Designing an antibody against an anti-sigma factor antagonist

The binder covers a patch built around one helix of the target, reaching across to the loop that follows it, neighbouring strands and the end of another helix. The target is an anti-sigma factor antagonist from Alphaproteobacteria, and the binder is an antibody Fv. All structures and binding effects described here come from computation, not from measurement.

Target sequence: MGIQAVQHAVSERQGVTIVALQGDIDLECSIEARRLLLGAVEGSDRIVVDLSGVTLLDSSGVASLLEAFQAARRDGKPFVLAAVGDQAYRVLRLARLDSVFDMAGTVEAGIRQARQA

Starting design: VH: QVQLQQSGAELVRAGSSVKMSCKASGYDYDYPIFNWVKQRPGQGLEWIGYIILESGLVSYNEKFKGKTTLTVDRSSSTAYMQLRSLTSEDAAVYFCAREAREERDGEDLYTVSWGQGTTLTVSS VL: DIQMTQTTSSLSASLGDRVTISCRASQDIRNRLNWYQQKPDGTVKLLIYYASKLQSGVPSRFSGSGSGTDYSLTISNLEHEDIATYFCQQTLFKRRTFGGGTKLEIK

This is the structural model for those sequences.
Amino acid sequence: MGIQAVQHAVSERQGVTIVALQGDIDLECSIEARRLLLGAVEGSDRIVVDLSGVTLLDSSGVASLLEAFQAARRDGKPFVLAAVGDQAYRVLRLARLDSVFDMAGTVEAGIRQARQA
Amino acid sequence: QVQLQQSGAELVRAGSSVKMSCKASGYDYDYPIFNWVKQRPGQGLEWIGYIILESGLVSYNEKFKGKTTLTVDRSSSTAYMQLRSLTSEDAAVYFCAREAREERDGEDLYTVSWGQGTTLTVSS
Amino acid sequence: DIQMTQTTSSLSASLGDRVTISCRASQDIRNRLNWYQQKPDGTVKLLIYYASKLQSGVPSRFSGSGSGTDYSLTISNLEHEDIATYFCQQTLFKRRTFGGGTKLEIK
């Protein structure tokens, strides 16, 4: 199984880097998703991950998000998951990570939350 | 070890532009960050900015925002810096420095490799 | 902007000596501090990262310490090859600020 590119967009608004992910975040693309997220954490002071376009999040995708969160936390950088869809939220809740991640209902709310931290 | 090869010395007329390169070869690292650093004769190191290979994210020293443009070619692991509207104040050695992380045994191993520097001379 | 201050711009020591070079950040940098060596020919290499971790291939007589805003590089048992200028750099914030440098001379 080869490494697949993750569909994404990266932008910055009000000093917050927004990483939007699209489609399935699973084993096939998790290596690239991990690299993208870790690079964004290193290159940003505040991070919002927009999950509104994510259709599937599995354990490898969760591991990528968690690793990026841990890197951000080590450096004291806000890291917020925004617009988490029903499937992704269920996966996070079953793993008991819904109380670990900072979450916001919308990207705009995530930006406000990342700026206040 | 990653080796960084920078483009050769430049002699450029005041008012014009120059573009220099920094090519990385060697190990495959997770998310390389290419920094650019200015050193005038007898002076210290001044950080210009960086670009991240994977995302294309840039960060600039405010002093250089109107002066510089950083780009990257992901397929060749080559970073570029363009300096515009050159003056005598831009005459310096310019380094690239590549930050990279490598995960090993559950730990992030961090490294920085430096290029040899590119000397820029500005003529009037 | 984060200021990185190396108050000693130059120091002179004898072979075999132990020297300590200081670096102070204007705010907490959470141990995100690198030490670099620039040889007289202009070449630069990483010595210490994350305040205290020794880069592979760097002699163990180099060590780094500190936390918060105050950091040091210590060189034990000085050798001729240690003639260089030493720079600190913070890497916590996007603006990767350098200290002013400390030039080491051997008498």

Heavy-chain residues carry the prefix H:, light-chain residues carry L:, and target residues have none. Numbering runs sequentially along each chain instead of following an antibody scheme. Each trial modifies the reference, meaning the best design so far, and is compared with it.

1. H:Y31T replaces a CDR-H1 tyrosine lying against L38 and G39 on the central helix, and L:R30L replaces a CDR-L1 arginine resting on D75. Is the variant predicted to bind less well than the reference? Yes, far weaker binding is predicted. The variant cannot be placed reliably on the target. Losing a broad ring and a positive charge beside an aspartate could both matter.

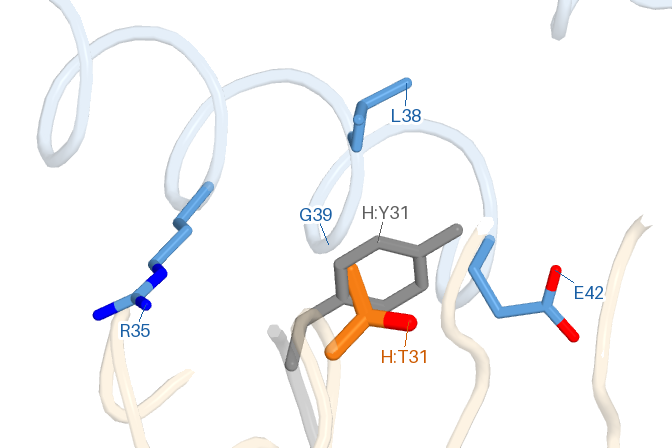
H:Y31T near R35, L38, G39 and E42, with the old side chain gray, the new one orange and target residues blue. Throughout, dashed lines are the polar contacts of just the one model drawn; the text follows the consensus of the predictions, so the two can differ.

2. H:Y31L swaps the ring over L38 and G39 for leucine, while L:R96S replaces a CDR-L3 arginine that forms a salt bridge with E42. How well is this variant expected to bind? Probably far less well than before. No dependable pose emerges. Serine has neither the reach nor the charge to keep the bridge, and leucine may be a poor substitute for a flat ring.

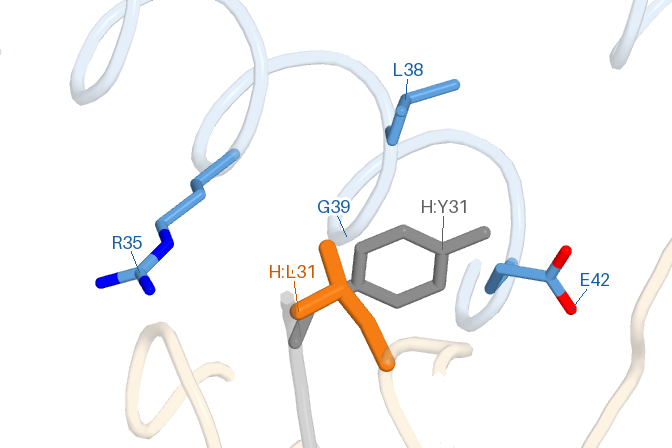
H:Y31L with target residues R35, L38, G39 and E42.

3. H:D108E lengthens an acid near the like-charged E67, L:Y50R replaces a tyrosine that grazes R74, and L:L92M replaces a leucine against D75. Does the set help, hurt or make no difference? It is predicted to hurt badly. The binding position becomes uncertain. Repulsion between the new arginine and R74 is one possibility, but the three replacements cannot be separated.

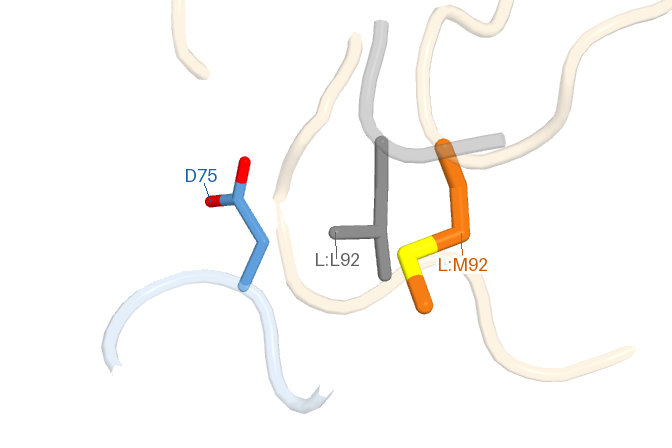
L:L92M beside target residue D75.

4. H:L57R replaces a CDR-H2 leucine sitting on the strand residues V10 and T17. H:R101Y replaces a CDR-H3 arginine that bridges to E42 but also lies near R74. Is weaker binding expected? Yes, much weaker binding is expected. The model finds no convincing placement. Putting a charge on a small nonpolar patch while giving up a salt bridge may outweigh any relief from repulsion by R74.

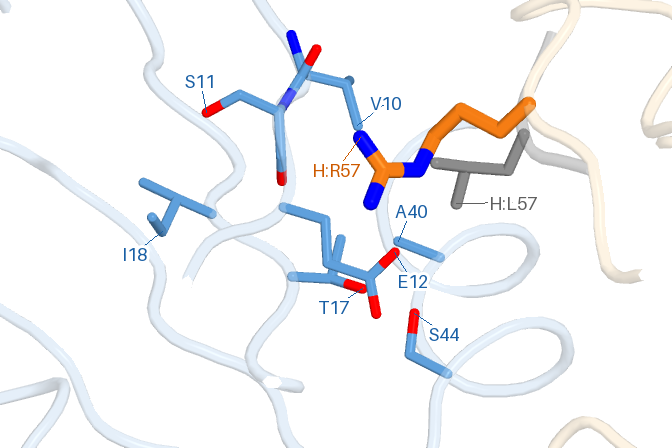
H:L57R near V10, E12 and T17, with the variant laid onto the earlier design's pose.

5. H:D28W replaces an aspartate with no lasting target contact, H:D30W replaces one paired with R34 and R35, and L:R96Y replaces the arginine paired with E42. How does predicted binding fare? It comes out far poorer than before. The complex has no trustworthy arrangement. Neutral aromatics cannot reproduce these charge pairs, which is a plausible cause.

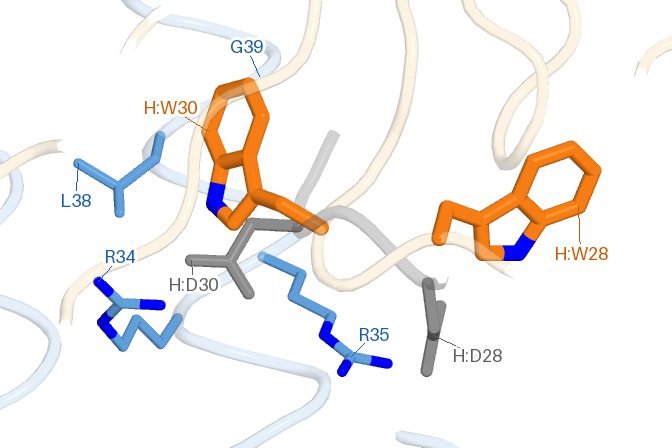
H:D28W and H:D30W near R34, R35 and L38, with the variant laid onto the earlier design's pose.

6. H:Y31T shrinks the residue over L38 and G39, and H:I33N puts an amide in place of an isoleucine touching E42. Is the pair helpful, harmful or neutral? Harmful, the prediction says. Again the pose is unresolved. Both replacements reduce the nonpolar surface that CDR-H1 offers the helix, which may explain the loss.

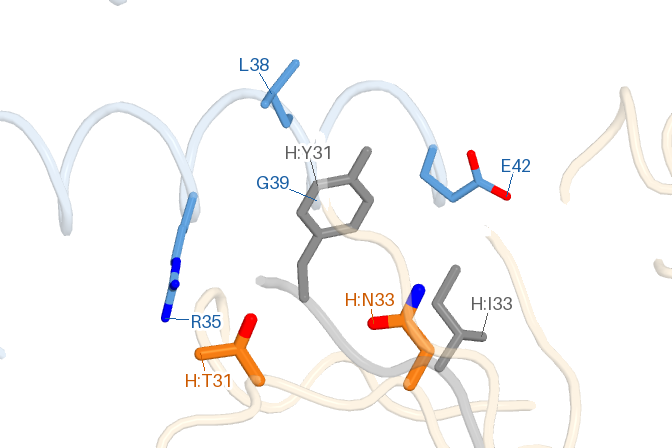
H:Y31T and H:I33N with target residues R35, L38, G39 and E42.

7. H:Y31N replaces the ring on L38 and G39, H:R101W replaces the arginine between E42 and R74, and L:Y50Q replaces the tyrosine brushing R74. Is weaker binding predicted here? Yes, and the predicted margin is wide. No reliable complex is modelled. The variant gives up both a ring on the helix and a bridge to E42, and either could be responsible.

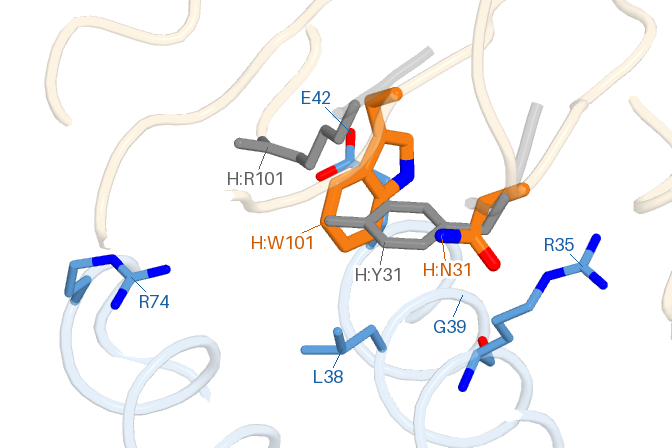
H:Y31N and H:R101W with target residues L38, G39, E42 and R74.

8. H:Y31F removes the hydroxyl from the ring on L38 and G39, and H:E99L replaces a CDR-H3 glutamate close to E42. How well does the binder do now? It is predicted to bind better than before, and it becomes the reference. H:F31 keeps L38 and G39 and also reaches E42, which H:L99 touches too. Glycine has no side chain, so G39 leaves room for a ring to lie close to the helix. Keeping that ring while removing an acid beside E42 likely explains the gain, though neither replacement is tested alone.

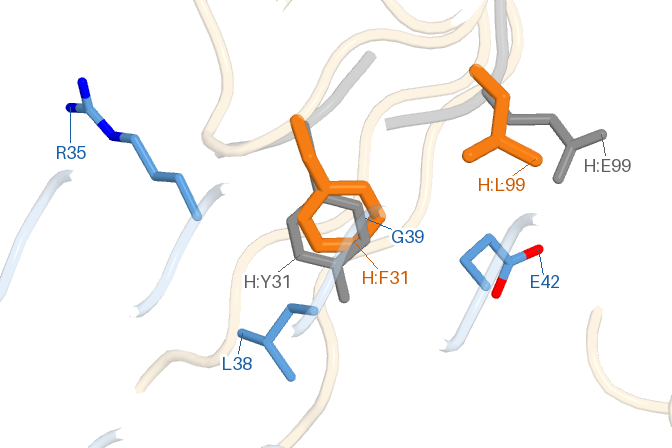
H:Y31F and H:E99L with target residues R35, L38, G39 and E42.

9. In CDR-H3, H:E103Y replaces an acid near E67, while H:R104G and H:L109R replace residues with no persistent target contact. Does this help, hurt or change nothing? It is predicted to hurt, so the reference stays. H:Y103 settles against R34, L38 and E67, and the other two positions remain out of contact. These contacts do not explain the loss; the loop's shape or flexibility may have changed.

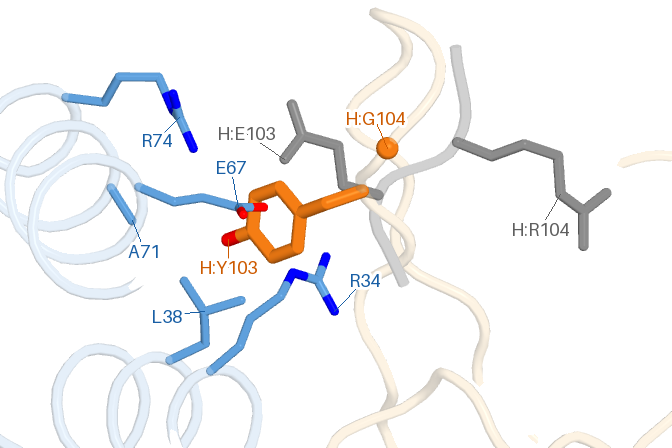
H:E103Y and H:R104G with target residues R34, L38, E67 and R74.

10. H:I33H replaces the isoleucine against E42, and L:T91A replaces a threonine that skims it. L:K94Y replaces a lysine that bridges to E12, touches S44 and D45, and hydrogen-bonds to D45 through its own backbone. Is the variant expected to bind less well than the reference? Yes, far weaker binding is expected. The placement is no longer dependable. Tyrosine cannot supply the charge that suits E12, and histidine may fit poorly beside E42.

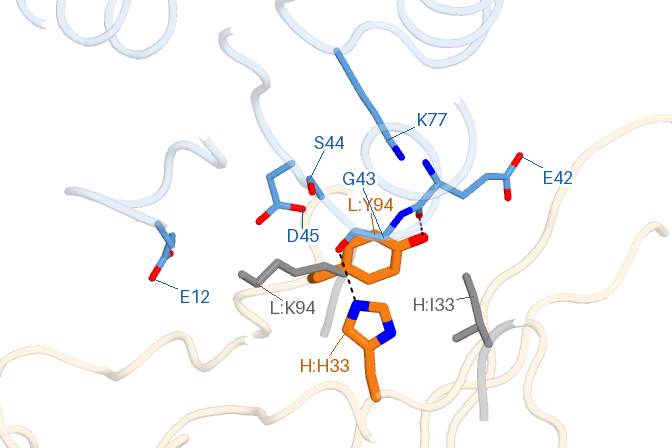
L:K94Y and H:I33H with target residues E12, E42, S44 and D45.

11. H:P32V replaces a proline with no steady hold on the target, H:I52V trims an isoleucine that only brushes G39 and G43, and H:E103Y replaces the acid near E67. How well is this variant predicted to bind? Probably far better than before, and all three replacements enter the reference. H:V52 sits against G39 and H:Y103 against L38, while H:V32 stays out of contact. H:D30 also gains L38, H:L57 gains T17 and G43, and H:E54 is no longer close to the like-charged E32. A snugger fit along the helix seems likely. H:E103Y also appears in trial 9, so its value cannot be judged apart from its companions.

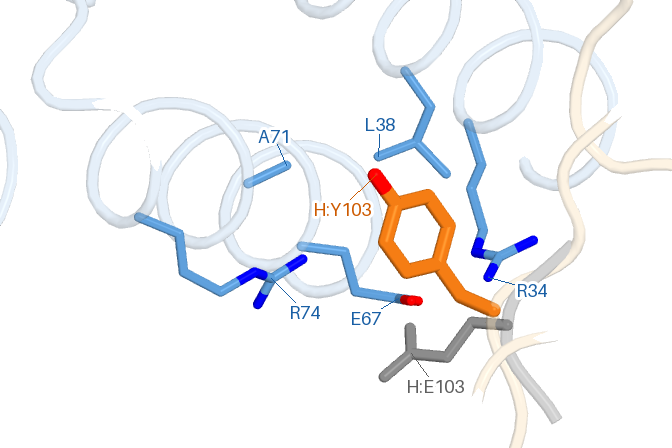
H:E103Y with target residues R34, L38, E67 and R74.

12. H:F31S replaces the ring spanning L38, G39 and E42. H:Y50N replaces a CDR-H2 tyrosine that covers G43 and hydrogen-bonds to its backbone. Helpful, harmful or neutral? The pair is predicted to be harmful. H:S31 only grazes the helix, H:N50 loses steady contact, and the bridge from L:R32 to E42 disappears. H:E54 is also near E32 again. The shorter side chains probably cannot fill the space over the glycines.

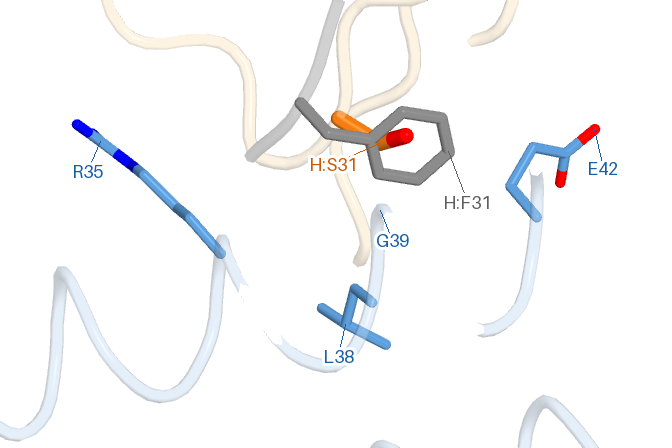
H:F31S with target residues R35, L38, G39 and E42.

13. H:Y50R replaces the tyrosine on G43, and H:Y103P replaces the one on L38. Is weaker binding predicted for this pair? Yes, a large drop is predicted. H:R50 keeps both the G43 contact and the hydrogen bond, but H:P103 loses the target. H:R101 now meets L38 and bridges to E67, close to the like-charged R34, while L:R32 loses its bridge to E42. Proline may be reshaping CDR-H3, although the arginine could share the blame.

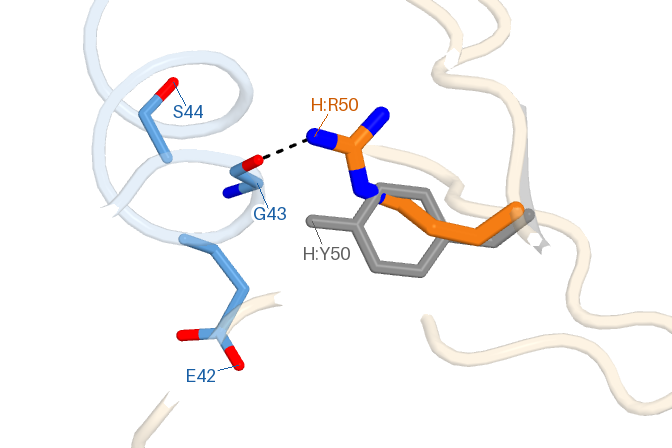
H:Y50R with target residues E42, G43 and S44.

14. H:D30E lengthens the acid that pairs with R34 and touches L38, and H:F31L replaces the ring on L38, G39 and E42. L:R30N replaces an arginine that rests on D75 and hydrogen-bonds to the backbones of R74 and D75. How does computed binding fare? It comes out much poorer than before. H:E30 keeps R34, H:L31 keeps only E42, and L:N30 keeps only the bond to R74. A new bridge from H:D28 to R35 apparently cannot make up for the lost grip on L38, G39 and D75.

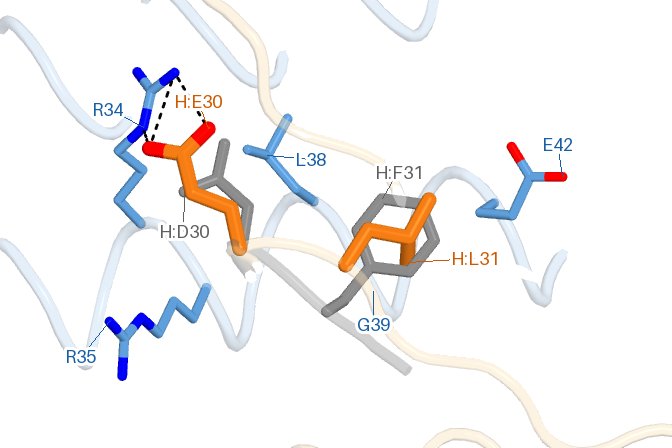
H:F31L and H:D30E with target residues R34, L38, G39 and E42.

15. H:Y27Q replaces a tyrosine with no stable target contact, H:V52N replaces the valine on G39, and H:L99K replaces a leucine that now only skims E42. Does the set help, hurt or make no difference? It is predicted to hurt greatly. No credible pose remains. Lysine might seem a natural partner for E42, but it could crowd the binder's arginines already there, and asparagine may be too polar for the contact with G39.

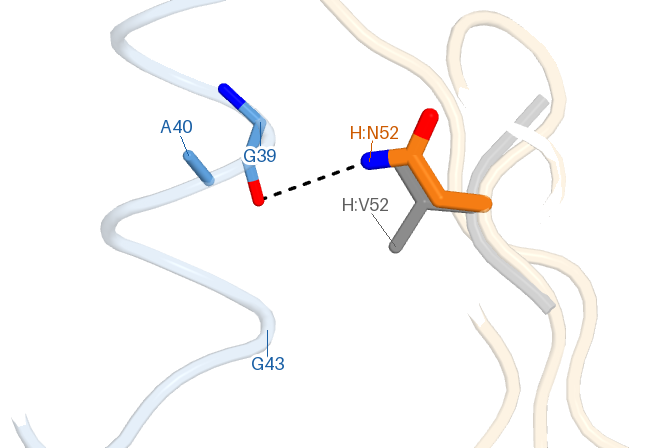
H:V52N with target residues G39, A40 and G43.

16. H:I33L swaps the isoleucine against E42 for its isomer, and L:L92F enlarges the leucine against D75. Is the variant expected to bind less well? Yes, weaker binding is expected. H:L33 only brushes E42, and L:F92 makes glancing contact with D45 and D75. L:R30 loses its hydrogen bonds to the target backbone, although L:R32 picks one up at R74. Shape, beyond hydrophobicity alone, appears to matter at one or both positions.

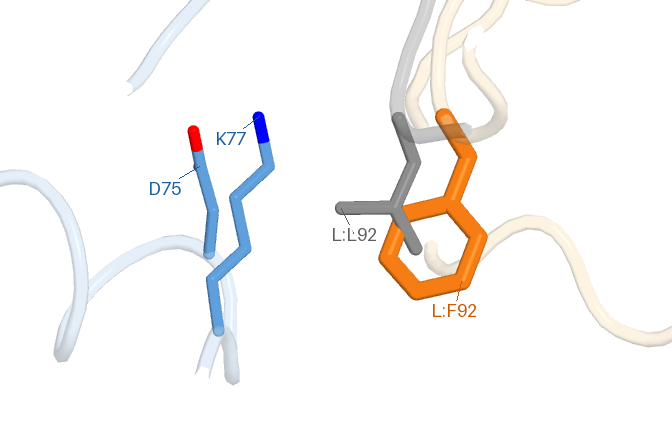
L:L92F with target residues D75 and K77.

17. H:F31Q replaces the ring on L38, G39 and E42, H:Y50H replaces the tyrosine on G43, and L:R96N replaces the arginine bridging to E42. How well is this variant predicted to bind? Probably far less well than before. H:Q31 touches L38 and hydrogen-bonds to E42 but leaves G39 uncovered. H:H50 keeps the G43 interactions, while L:N96 loses contact. The new hydrogen bond seems a poor trade for a ring and a salt bridge.

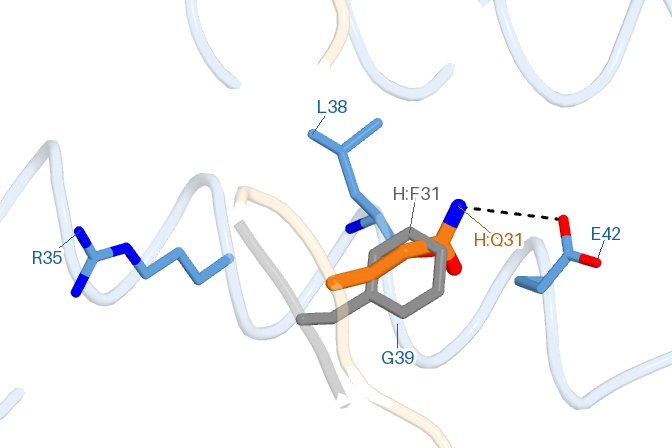
H:F31Q with target residues R35, L38, G39 and E42.

The best design overall comes from trial 11. It carries H:Y31F, H:P32V, H:I52V, H:E99L and H:E103Y, with the light chain unchanged. It is predicted to bind far better than the start, and its interface is modelled with confidence.

Final design: VH: QVQLQQSGAELVRAGSSVKMSCKASGYDYDFVIFNWVKQRPGQGLEWIGYIVLESGLVSYNEKFKGKTTLTVDRSSSTAYMQLRSLTSEDAAVYFCARLAREYRDGEDLYTVSWGQGTTLTVSS VL: DIQMTQTTSSLSASLGDRVTISCRASQDIRNRLNWYQQKPDGTVKLLIYYASKLQSGVPSRFSGSGSGTDYSLTISNLEHEDIATYFCQQTLFKRRTFGGGTKLEIK

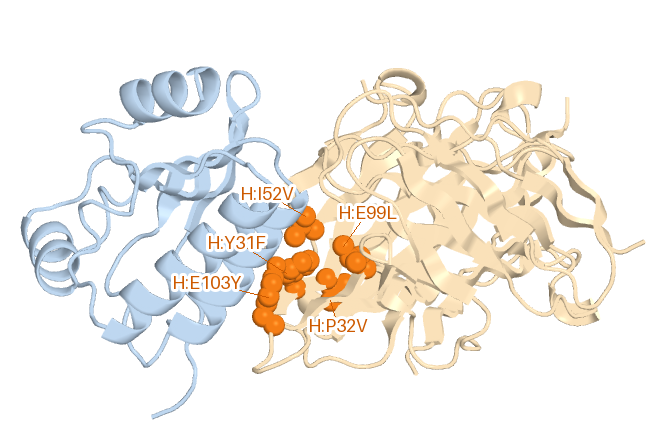
The whole final complex, with the target pale blue, the binder pale orange and side chains that differ from the start shown as orange spheres.

What does this target want? Every trial combines replacements, so the preferences at single positions are inferences. Over L38, G39 and G43, the predictions favor close-fitting rings and nonpolar side chains: phenylalanine at H:31, tyrosine at H:50 and H:103, and valine at H:52. Isoleucine at H:33 lies against E42, and leucines at H:57 and L:92 cover the V10 and T17 patch and D75, respectively.

Around that core, the predictions favor complementary charges. L:R96 and L:R32 pair with E42, L:R32 and L:R30 hold D75, L:K94 meets E12, and H:D30 meets R34. The predictions disfavor a non-aromatic residue at H:31, the loss of L:R96, and polar or charged replacements at H:33, H:52 and H:57. Near E42 and E67, the favored design trades the acids at H:99 and H:103 for uncharged side chains.